Substitutions in an antibody Fv directed at a molybdopterin synthase subunit

The starting design was an antibody Fv modelled against the molybdopterin synthase sulfur carrier subunit of a Hyphomicrobiales bacterium. All structures and outcomes here were computed, not measured. Numbering is sequential along each chain.

Target: MHITLQTFGAFRQFGQNIRLELSDDAKVADLRSPLIAALAEFGANFDIAGLVGSSRFATETEILEEDAILHNGNLITILPPVSGG

Starting design: VH: EVQLVESGPALVKPTQTLTLTCSFSGFSSGQLILKISWIRQPPGKALEWLALIESALDLIYITYSSSLKTRLTISKDTSKSQVVLTMTNMDPVDTATYYCARQKVPPDEDPLYFDLWGRGTLVTVSS VL: QPVLTQPPSASGTPGQRVTISCSGSSSNIGRYGVSWYQQVPGTAPKLLIYGNSNRPSGVPDRFSGSKSATSASLAISGLQSEDEADYYCAAIDDSNPSGLVFGGGTKLTVL

Modelled complex:
């Protein structure tokens, strides 16, 4: 399935959107590994895995739980950690 | 439906601080993410982007135009459904119509466009 | 020195097709989608085109957009007197991905 992640705040430096390919039965937690891989080229200057690990995922109306089911074409925003800012 | 309305003084003297308010209404219950920009247009000239405020829950992220960042402050007043722009040390060259605009988030690769604009407020900077 | 370059004016007669160009670079139009805005004198800008060629609801299909390499084009077919306005292209530039750079605008006159 295709998932588009919209950037917010500190993630804006990595582009406006990040497109990910996932298995058809993927959950929100399954976004993290492919996202870290997609951002690997930026890792020379700071901790991508740490940033992604501390981030949350949201729709326009709710924060998503880690076990929530993803659907093809979902539009999701990645939210950086609050206390780091 | 969502509406944006700019408010502020029509006349400001040089060196004074301008404060503009963007009031938004008609938002749906449960809206989590909001992105508002300020854009200005001097009389007879092109549009110039000034600042962006992004909010999600208690997260606020702000970006300013690099040429104006030392003069601009933007904030959100959640209790009043308002975004506030402050611009210090006003000069006659800052005379312009000031707009607030909502950034739309499309399903496509490029989310940055402005789908909803306020009517604008003219600010004249003169003695 | 506008980042995006548009002709300062264009004209046509009712029923004709008019195109408005927008020239950029690899750091903006060559990388990011283009949006177009219509501004009737004395009013706020209105979105006409986003993502190079998409029309929002309520924009007539006689407005179309396209992009090739580092340039974009707005076409208006079946020109009407109400189309007399200023037209601006806009895109993200690498110098600031949180905002748009705008073209200098094109004044369209309907003769």
């Amino acid at each position: 399935m295709h998932i588009t992640l919209q950037t917010f705040g500190a993630f804006r430096q990595f582009g406006q959107n990040i497109r990910l390919e996932l298995s058809d039965d993927a959950k929100v937690a399954d976004l993290r590994s492919p996202l870290i891989a997609a951002l690997a080229e930026f890792g020379a200057n700071f901790d991508i895995a740490g940033l992604v690990g501390s981030s949350r995922f949201a729709t326009e109306t709710e924060i998503l739980e880690e076990d929530a089911i993803l659907h093809n074409g979902n539009l999701i925003t990645i939210l950086p950690p609050v206390s780091g800012g | 439906e969502v509406q944006l309305v700019e408010s502020g003084p029509a006349l400001v003297k040089p060196t004074q601080t301008l404060t503009l308010t963007c009031s938004f209404s008609g938002f749906s219950s449960g809206q989590l993410i909001l992105k508002i920009s300020w854009i200005r247009q001097p009389p007879g000239k092109a549009l110039e982007w000034l600042a962006l405020i992004e909010s999600a829950l208690d997260l606020i992220y702000i970006t300013y135009s690099s040429s104006l960042k030392t003069r601009l402050t933007i904030s959100k007043d959640t209790s009043k459904s308002q975004v506030v722009l402050t611009m210090t040390n006003m000069d006659p060259v800052d005379t312009a119509t000031y707009y607030c605009a909502r950034q739309k988030v499309p399903p496509d690769e490029d989310p940055l466009y402005f789908d909803l604009w306020g009517r604008g407020t003219l600010v004249t900077v003169s003695s | 020195q506008p980042v995006l370059t548009q002709p300062p004016s264009a004209s046509g007669t009712p029923g004709q097709r008019v195109t408005i160009s927008c020239s950029g670079s690899s750091s903006n139009i060559g990388r990011y989608g283009v949006s177009w805005y219509q501004q009737v004198p004395g009013t706020a800008p209105k979105l006409l085109i986003y993502g190079n060629s998409n029309r929002p609801s309520g924009v007539p299909d006689r407005f179309s957009g396209s992009k090739s390499a580092t340039s974009a084009s707005l076409a208006i077919s079946g020109l009407q007197s109400e189309d007399e306005a200023d037209y601006y292209c806009a895109a993200i530039d690498d110098s600031n991905p949180s905002g748009l750079v705008f073209g200098g605008g094109t004044k369209l006159t309907v003769l």

Heavy CDR1 lay along the target loop from Glu60 to Ile63, and heavy CDR2 covered a hydrophobic patch around target Phe8 and Leu79. Heavy CDR3 reached target Gln6, Gln16 and Asn17. Target Arg12, on a helix, formed a salt bridge with heavy Glu54 and met light CDR3, but also sat near the positive charge of heavy Lys35.

The first candidate changed heavy Asp58 to Phe and heavy Val105 to Ile. The aspartate had grazed target Val82, and the valine had rested on target Gln6. The predicted hold loosened. Ile105 added contacts with target Gln6 and Gln16, but Phe58 found no steady partner and light Ser98 lost its hydrogen bond to target Arg12, possibly outweighing the gain.

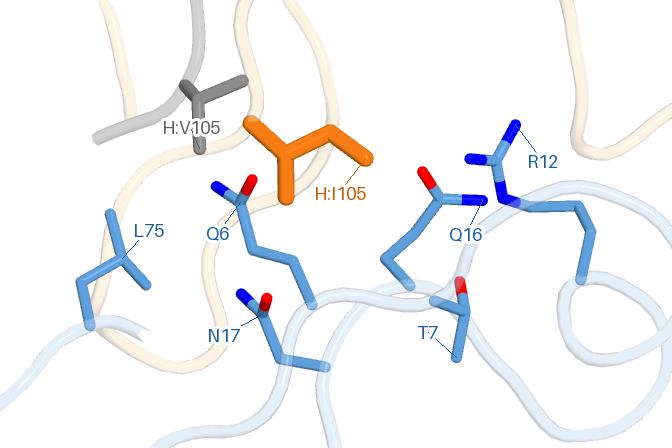
Heavy Val105 (gray) to Ile (orange), with target residues including Gln6 and Gln16 in blue. Dashes in these pictures mark polar contacts in a single prediction; the text goes by what most predictions agree on, which may be fewer bonds.

Heavy Ser55, in marginal contact with target Phe8, was changed to Gly. Predicted affinity declined from the parent's. Local contact was unchanged, but heavy Asp108 lost a backbone hydrogen bond to target Asn17. Glycine may have left CDR2 too flexible.

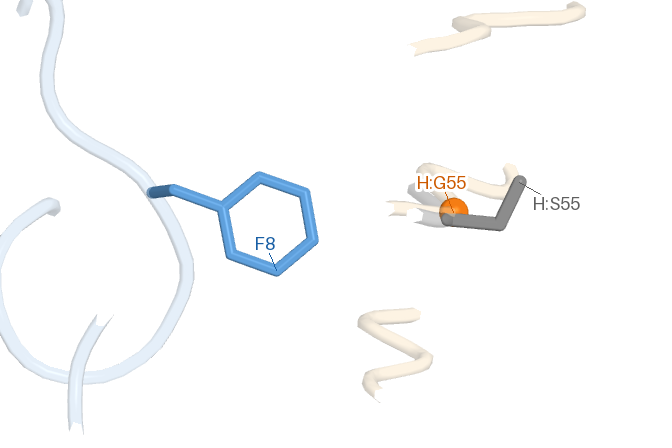
Heavy Ser55 to Gly, beside target Phe8.

Heavy Glu54 to Gln accompanied heavy Val105 to Ile. The glutamate had engaged target Phe8 and Arg12, and the valine target Gln6. The modelled interface became much weaker. Gln54 kept the Phe8 contact without the salt bridge, and Ile105 only brushed the target. Losing the charge was the likely cause, though it was not tested alone.

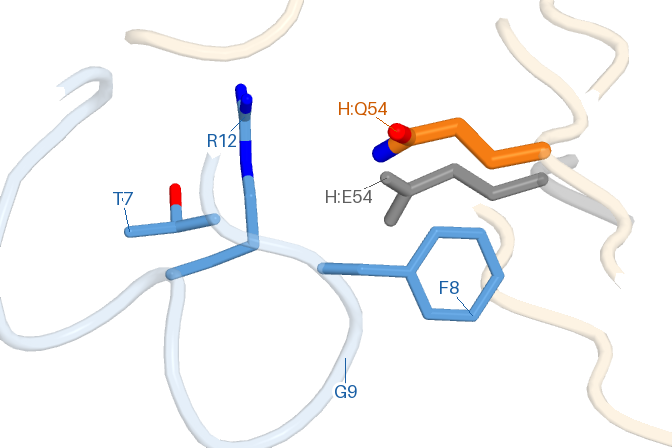
Heavy Glu54 to Gln, with target Phe8 and Arg12.

Heavy Glu54 to Asp shortened the same acidic side chain, while heavy Ala56 to Thr enlarged one lying against target Phe8 and Leu79. The predicted hold was far looser. No reliable pose emerged, so contacts could not explain the result.

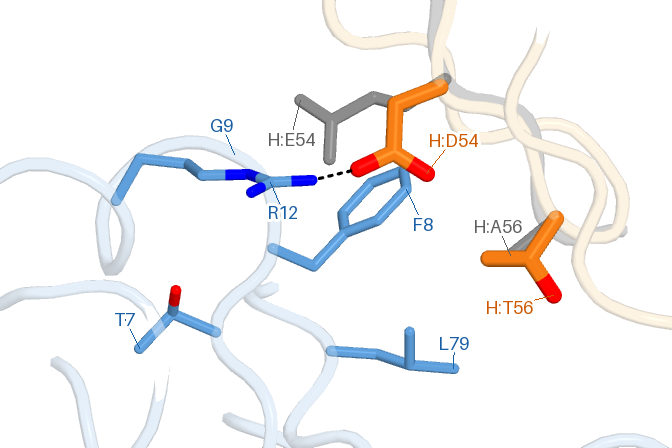
Heavy Glu54 to Asp and Ala56 to Thr, with target Phe8, Arg12 and Leu79.

Next came heavy Gln103 to Glu and heavy Pro107 to Gln. The glutamine had lacked steady contact, and the proline had skimmed target Thr4, Arg19 and Leu75. Predicted affinity improved, and this candidate became the parent. Glu103 formed a second salt bridge to target Arg12, Gln107 settled against target Leu75, and heavy Glu54 hydrogen-bonded to the backbone of target Gly9. The new charge pair plausibly helped, although neither substitution was isolated.

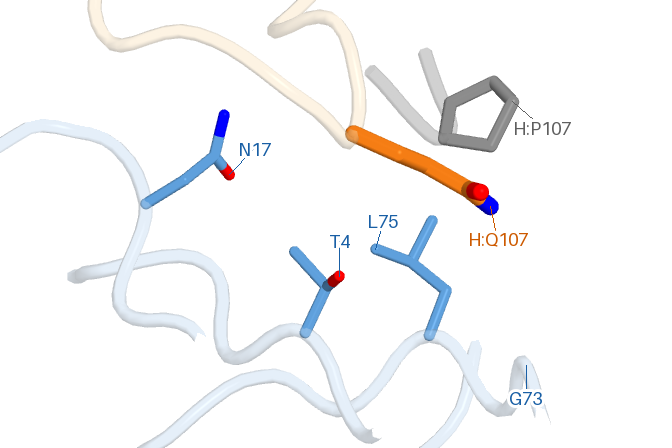
Heavy Pro107 to Gln, with target Thr4, Gly73 and Leu75.

Heavy Lys35 to Arg was paired with heavy Glu109 to Phe. The lysine had touched target Phe8, and the glutamate had made a backbone hydrogen bond to target Asn17. The modelled interface was neither stronger nor weaker. Arg35 gained a hydrogen bond to target Gln6 but kept a positive charge near target Arg12, while Phe109 lost the Asn17 bond. These effects may have cancelled.

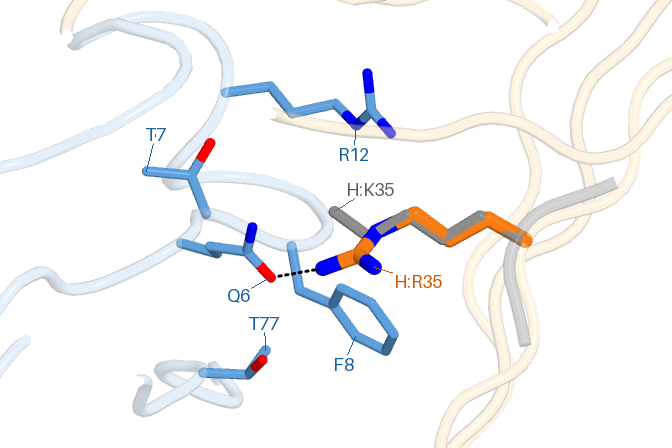
Heavy Lys35 to Arg, with target Gln6, Phe8 and Arg12.

Heavy Gly30 to Asn came with heavy Leu59 to Phe. The glycine had grazed target Glu60 and Thr61, and the leucine had covered target Leu79 and Val82. The predicted hold tightened, and both were kept. Asn30 stayed peripheral, whereas Phe59 also reached target Arg56 and Ile63. Broader packing may have contributed, but its share was uncertain.

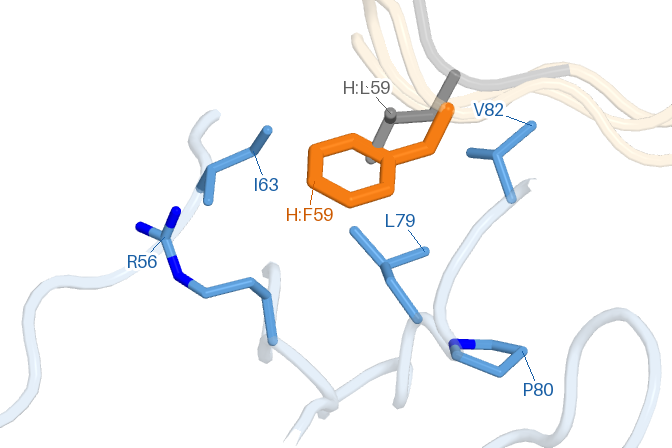
Heavy Leu59 to Phe, with target Arg56, Ile63, Leu79 and Val82.

Heavy Leu32 to Gln and heavy Asp110 to Thr followed. The leucine had lain along target Thr61 to Ile63, bonded backbone to backbone with target Glu60, while the aspartate had brushed target Asn17. Predicted affinity stayed near the parent's. Both new residues made only faint contact, but gains at target Thr7, Phe8 and Arg12 perhaps compensated.

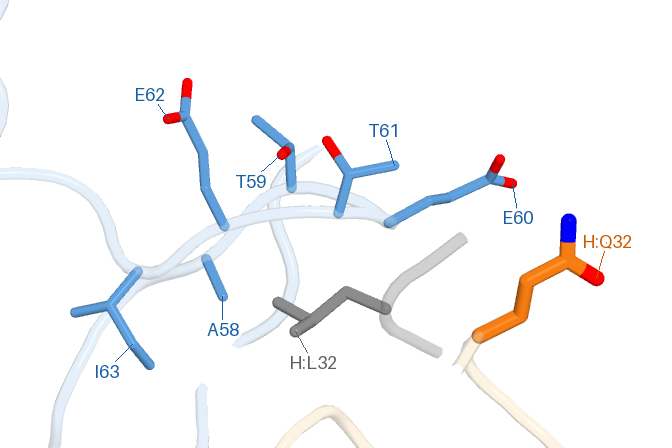
Heavy Leu32 to Gln, along target Glu60 to Ile63.

Heavy Ala56, then resting on target Leu79, was changed to Val. The modelled interface weakened. Valine additionally touched target Phe8, but heavy Phe59 lost target Arg56 and light Pro97 lost its backbone hydrogen bond to target Gln16. Branching close to the backbone may have shifted the fit.

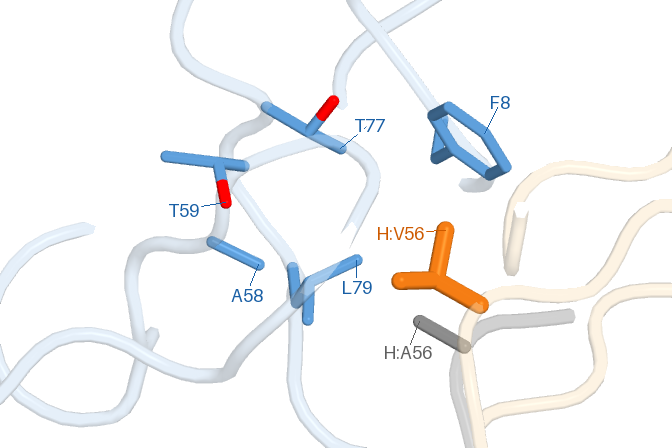
Heavy Ala56 to Val, with target Phe8 and Leu79.

Heavy Leu52 to Glu was combined with light Pro97 to Gln. The leucine had scarcely reached target Arg12, whereas the proline had engaged target Arg12, Gln13 and Gln16. The predicted hold loosened. Glu52 formed a salt bridge to Arg12, but heavy Glu103 lost its own, and Gln97 had no steady contact. One bridge apparently just replaced another while the proline's contacts were forfeited.

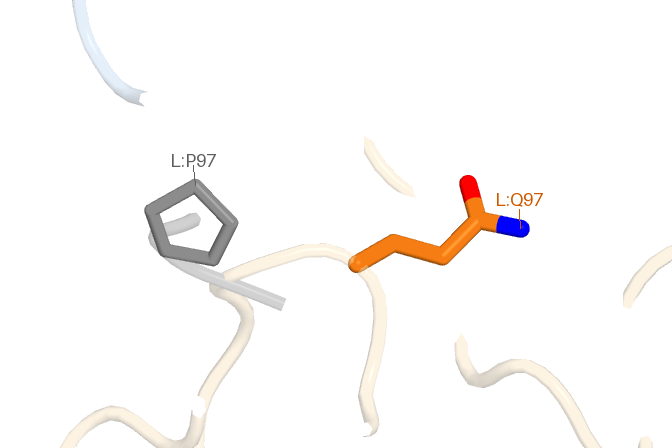
Light Pro97 to Gln, with the old binder laid onto the new pose and no target residue near enough to draw.

Heavy Leu57 to Gly was tried with heavy Gln107 to Pro. The leucine had touched target Ile63, and the glutamine had hydrogen-bonded to the backbone of target Gly73. Predicted affinity improved, giving a new parent. Gly57 made no steady contact, but Pro107 met target Leu75 and made a backbone hydrogen bond to target Arg19. Proline may have steadied CDR3, or glycine may have relaxed CDR2.

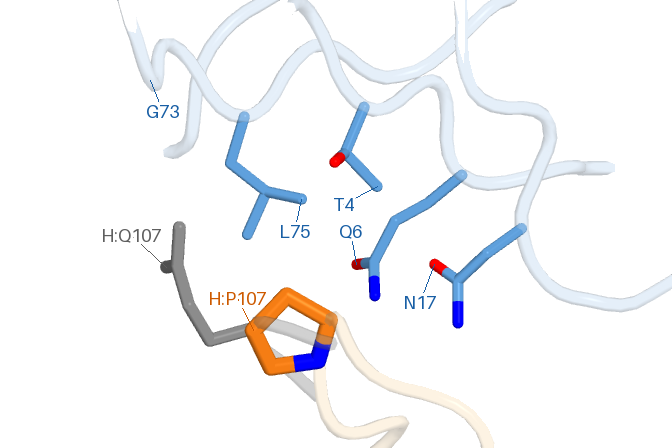
Heavy Gln107 to Pro, with target Gly73 and Leu75.

Heavy Leu52 to Ala and heavy Pro107 to Glu replaced a faint neighbor of target Arg12 and the partner of target Arg19 and Leu75, respectively. The modelled interface became weaker. Neither new residue held a contact, and heavy Val105, Asp110 and Leu112 lost interactions with target Gln16, suggesting a disturbed CDR3.

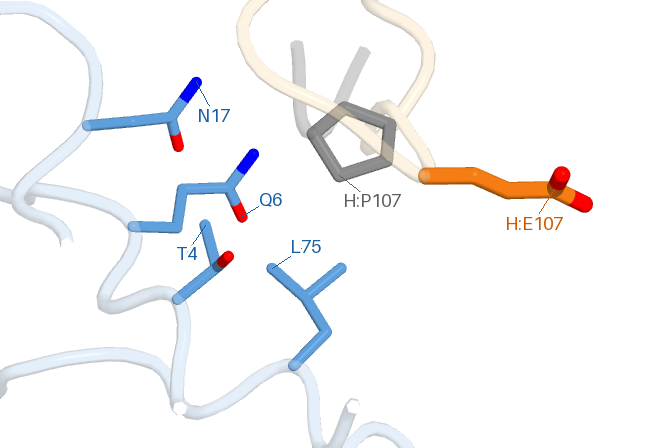
Heavy Pro107 to Glu, with target Thr4, Asn17 and Leu75.

Heavy Phe59 to His came with light Ser98 to Asn. The ring had covered target Arg56, Ile63 and Leu79, and the serine had grazed target Arg12. The predicted hold was essentially unchanged. His59 gave up Arg56 while Asn98 hydrogen-bonded to Arg12, possibly an even trade.

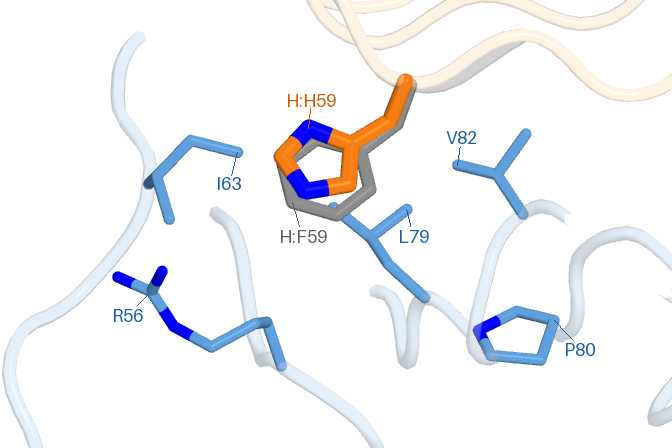
Heavy Phe59 to His, with target Arg56, Ile63 and Leu79.

Heavy Asn30 to Thr was paired with heavy Ala56 to Leu. The asparagine had skimmed target Glu60 and Thr61, and the alanine had touched target Leu79. Predicted affinity roughly matched the parent's. Thr30 remained peripheral, and Leu56 added target Phe8, Ala58 and Thr77. Heavy Leu32 and Val105, however, lost packing against target Ile63 and Gln6, which may have offset the gain.

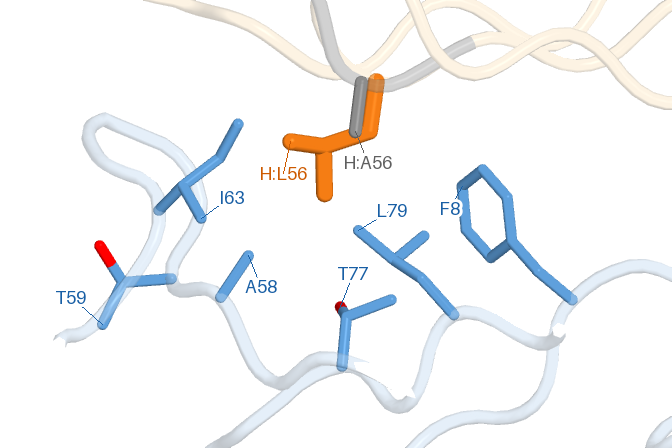
Heavy Ala56 to Leu, with target Phe8, Ala58, Thr77 and Leu79.

Heavy Phe59 to Leu, made alone, removed the ring lying on target Arg56, Ile63 and Leu79. The modelled interface was about as strong as before. Leucine packed only against target Val82, so the ring's wider reach appeared dispensable in this parent, which nonetheless retained it.

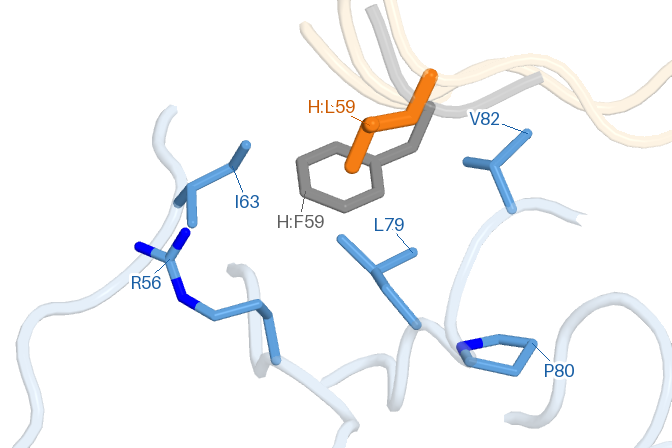
Heavy Phe59 to Leu, with target Arg56, Leu79 and Val82.

Heavy Pro111, in slight contact with target Gln16, was changed to Ser. The predicted hold tightened, and the substitution was carried forward. Serine itself touched no more than proline had, but hydrogen bonds to target Gln16 and Asn17 rearranged: heavy Glu109 and light Pro97 gained them, heavy Asp108 and Leu112 lost them, and heavy Asp110 now bonded to the Gln16 backbone. Removing proline's constraint probably let the loop resettle.

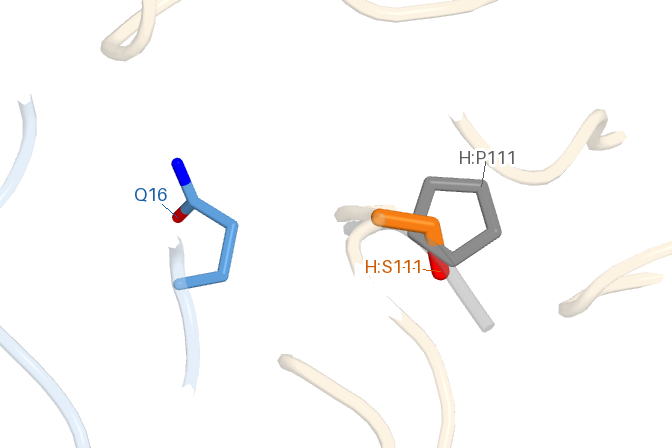
Heavy Pro111 to Ser, beside target Gln16.

Heavy Ser111, at the edge of target Gln16, was then changed to Tyr. Predicted affinity stayed level with the parent's. Tyrosine also only grazed Gln16, with mixed gains and losses elsewhere, suggesting that the absence of proline mattered more than the replacement.

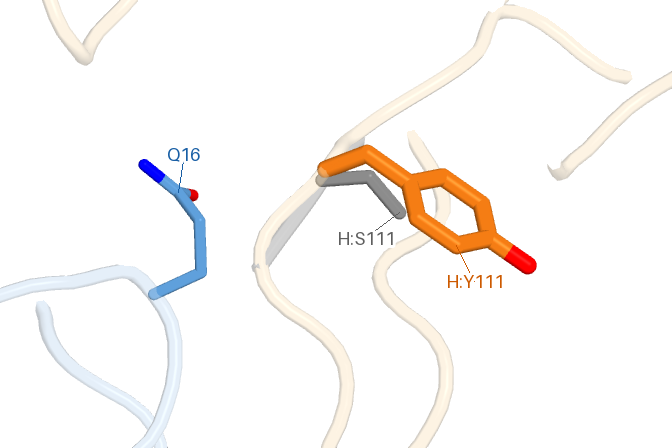
Heavy Ser111 to Tyr, beside target Gln16.

The best design carried Gly30 to Asn, Leu57 to Gly, Leu59 to Phe, Gln103 to Glu and Pro111 to Ser, all in the heavy chain. Its interface was confidently modelled, and it was predicted to bind far better than the starting design.

Final design: VH: EVQLVESGPALVKPTQTLTLTCSFSGFSSNQLILKISWIRQPPGKALEWLALIESAGDFIYITYSSSLKTRLTISKDTSKSQVVLTMTNMDPVDTATYYCAREKVPPDEDSLYFDLWGRGTLVTVSS VL: QPVLTQPPSASGTPGQRVTISCSGSSSNIGRYGVSWYQQVPGTAPKLLIYGNSNRPSGVPDRFSGSKSATSASLAISGLQSEDEADYYCAAIDDSNPSGLVFGGGTKLTVL

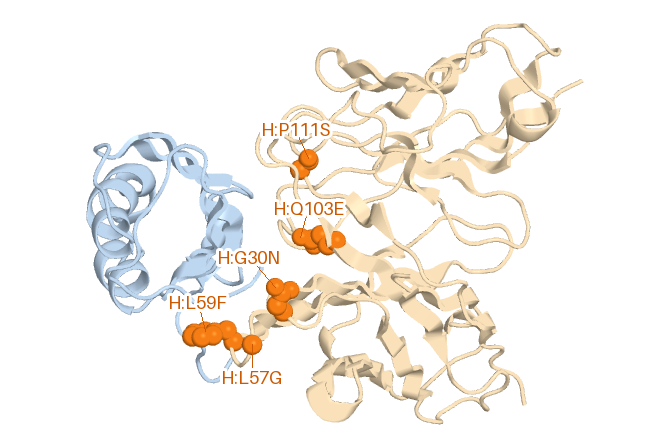
The final complex, with the target pale blue, the binder pale orange and side chains that differ from the start as orange spheres.

Overall, the predictions favored glutamates at heavy 54 and 103 around target Arg12, with light Pro97 alongside. They favored nonpolar cover of target Phe8 and Leu79, supplied by heavy Ile33, Ala56, Phe59 and Tyr61, although position 59 also accepted Leu or, in a paired substitution, His. Heavy CDR3, which held target Gln6, Gln16 and Asn17 largely through backbone hydrogen bonds, fared best with Val105, Pro107 and no proline at 111. The predictions disfavored Gly at heavy 55 and Val at heavy 56. On the weaker evidence of paired substitutions, they also disfavored neutralizing or shortening heavy Glu54, and replacing heavy Leu52 or light Pro97.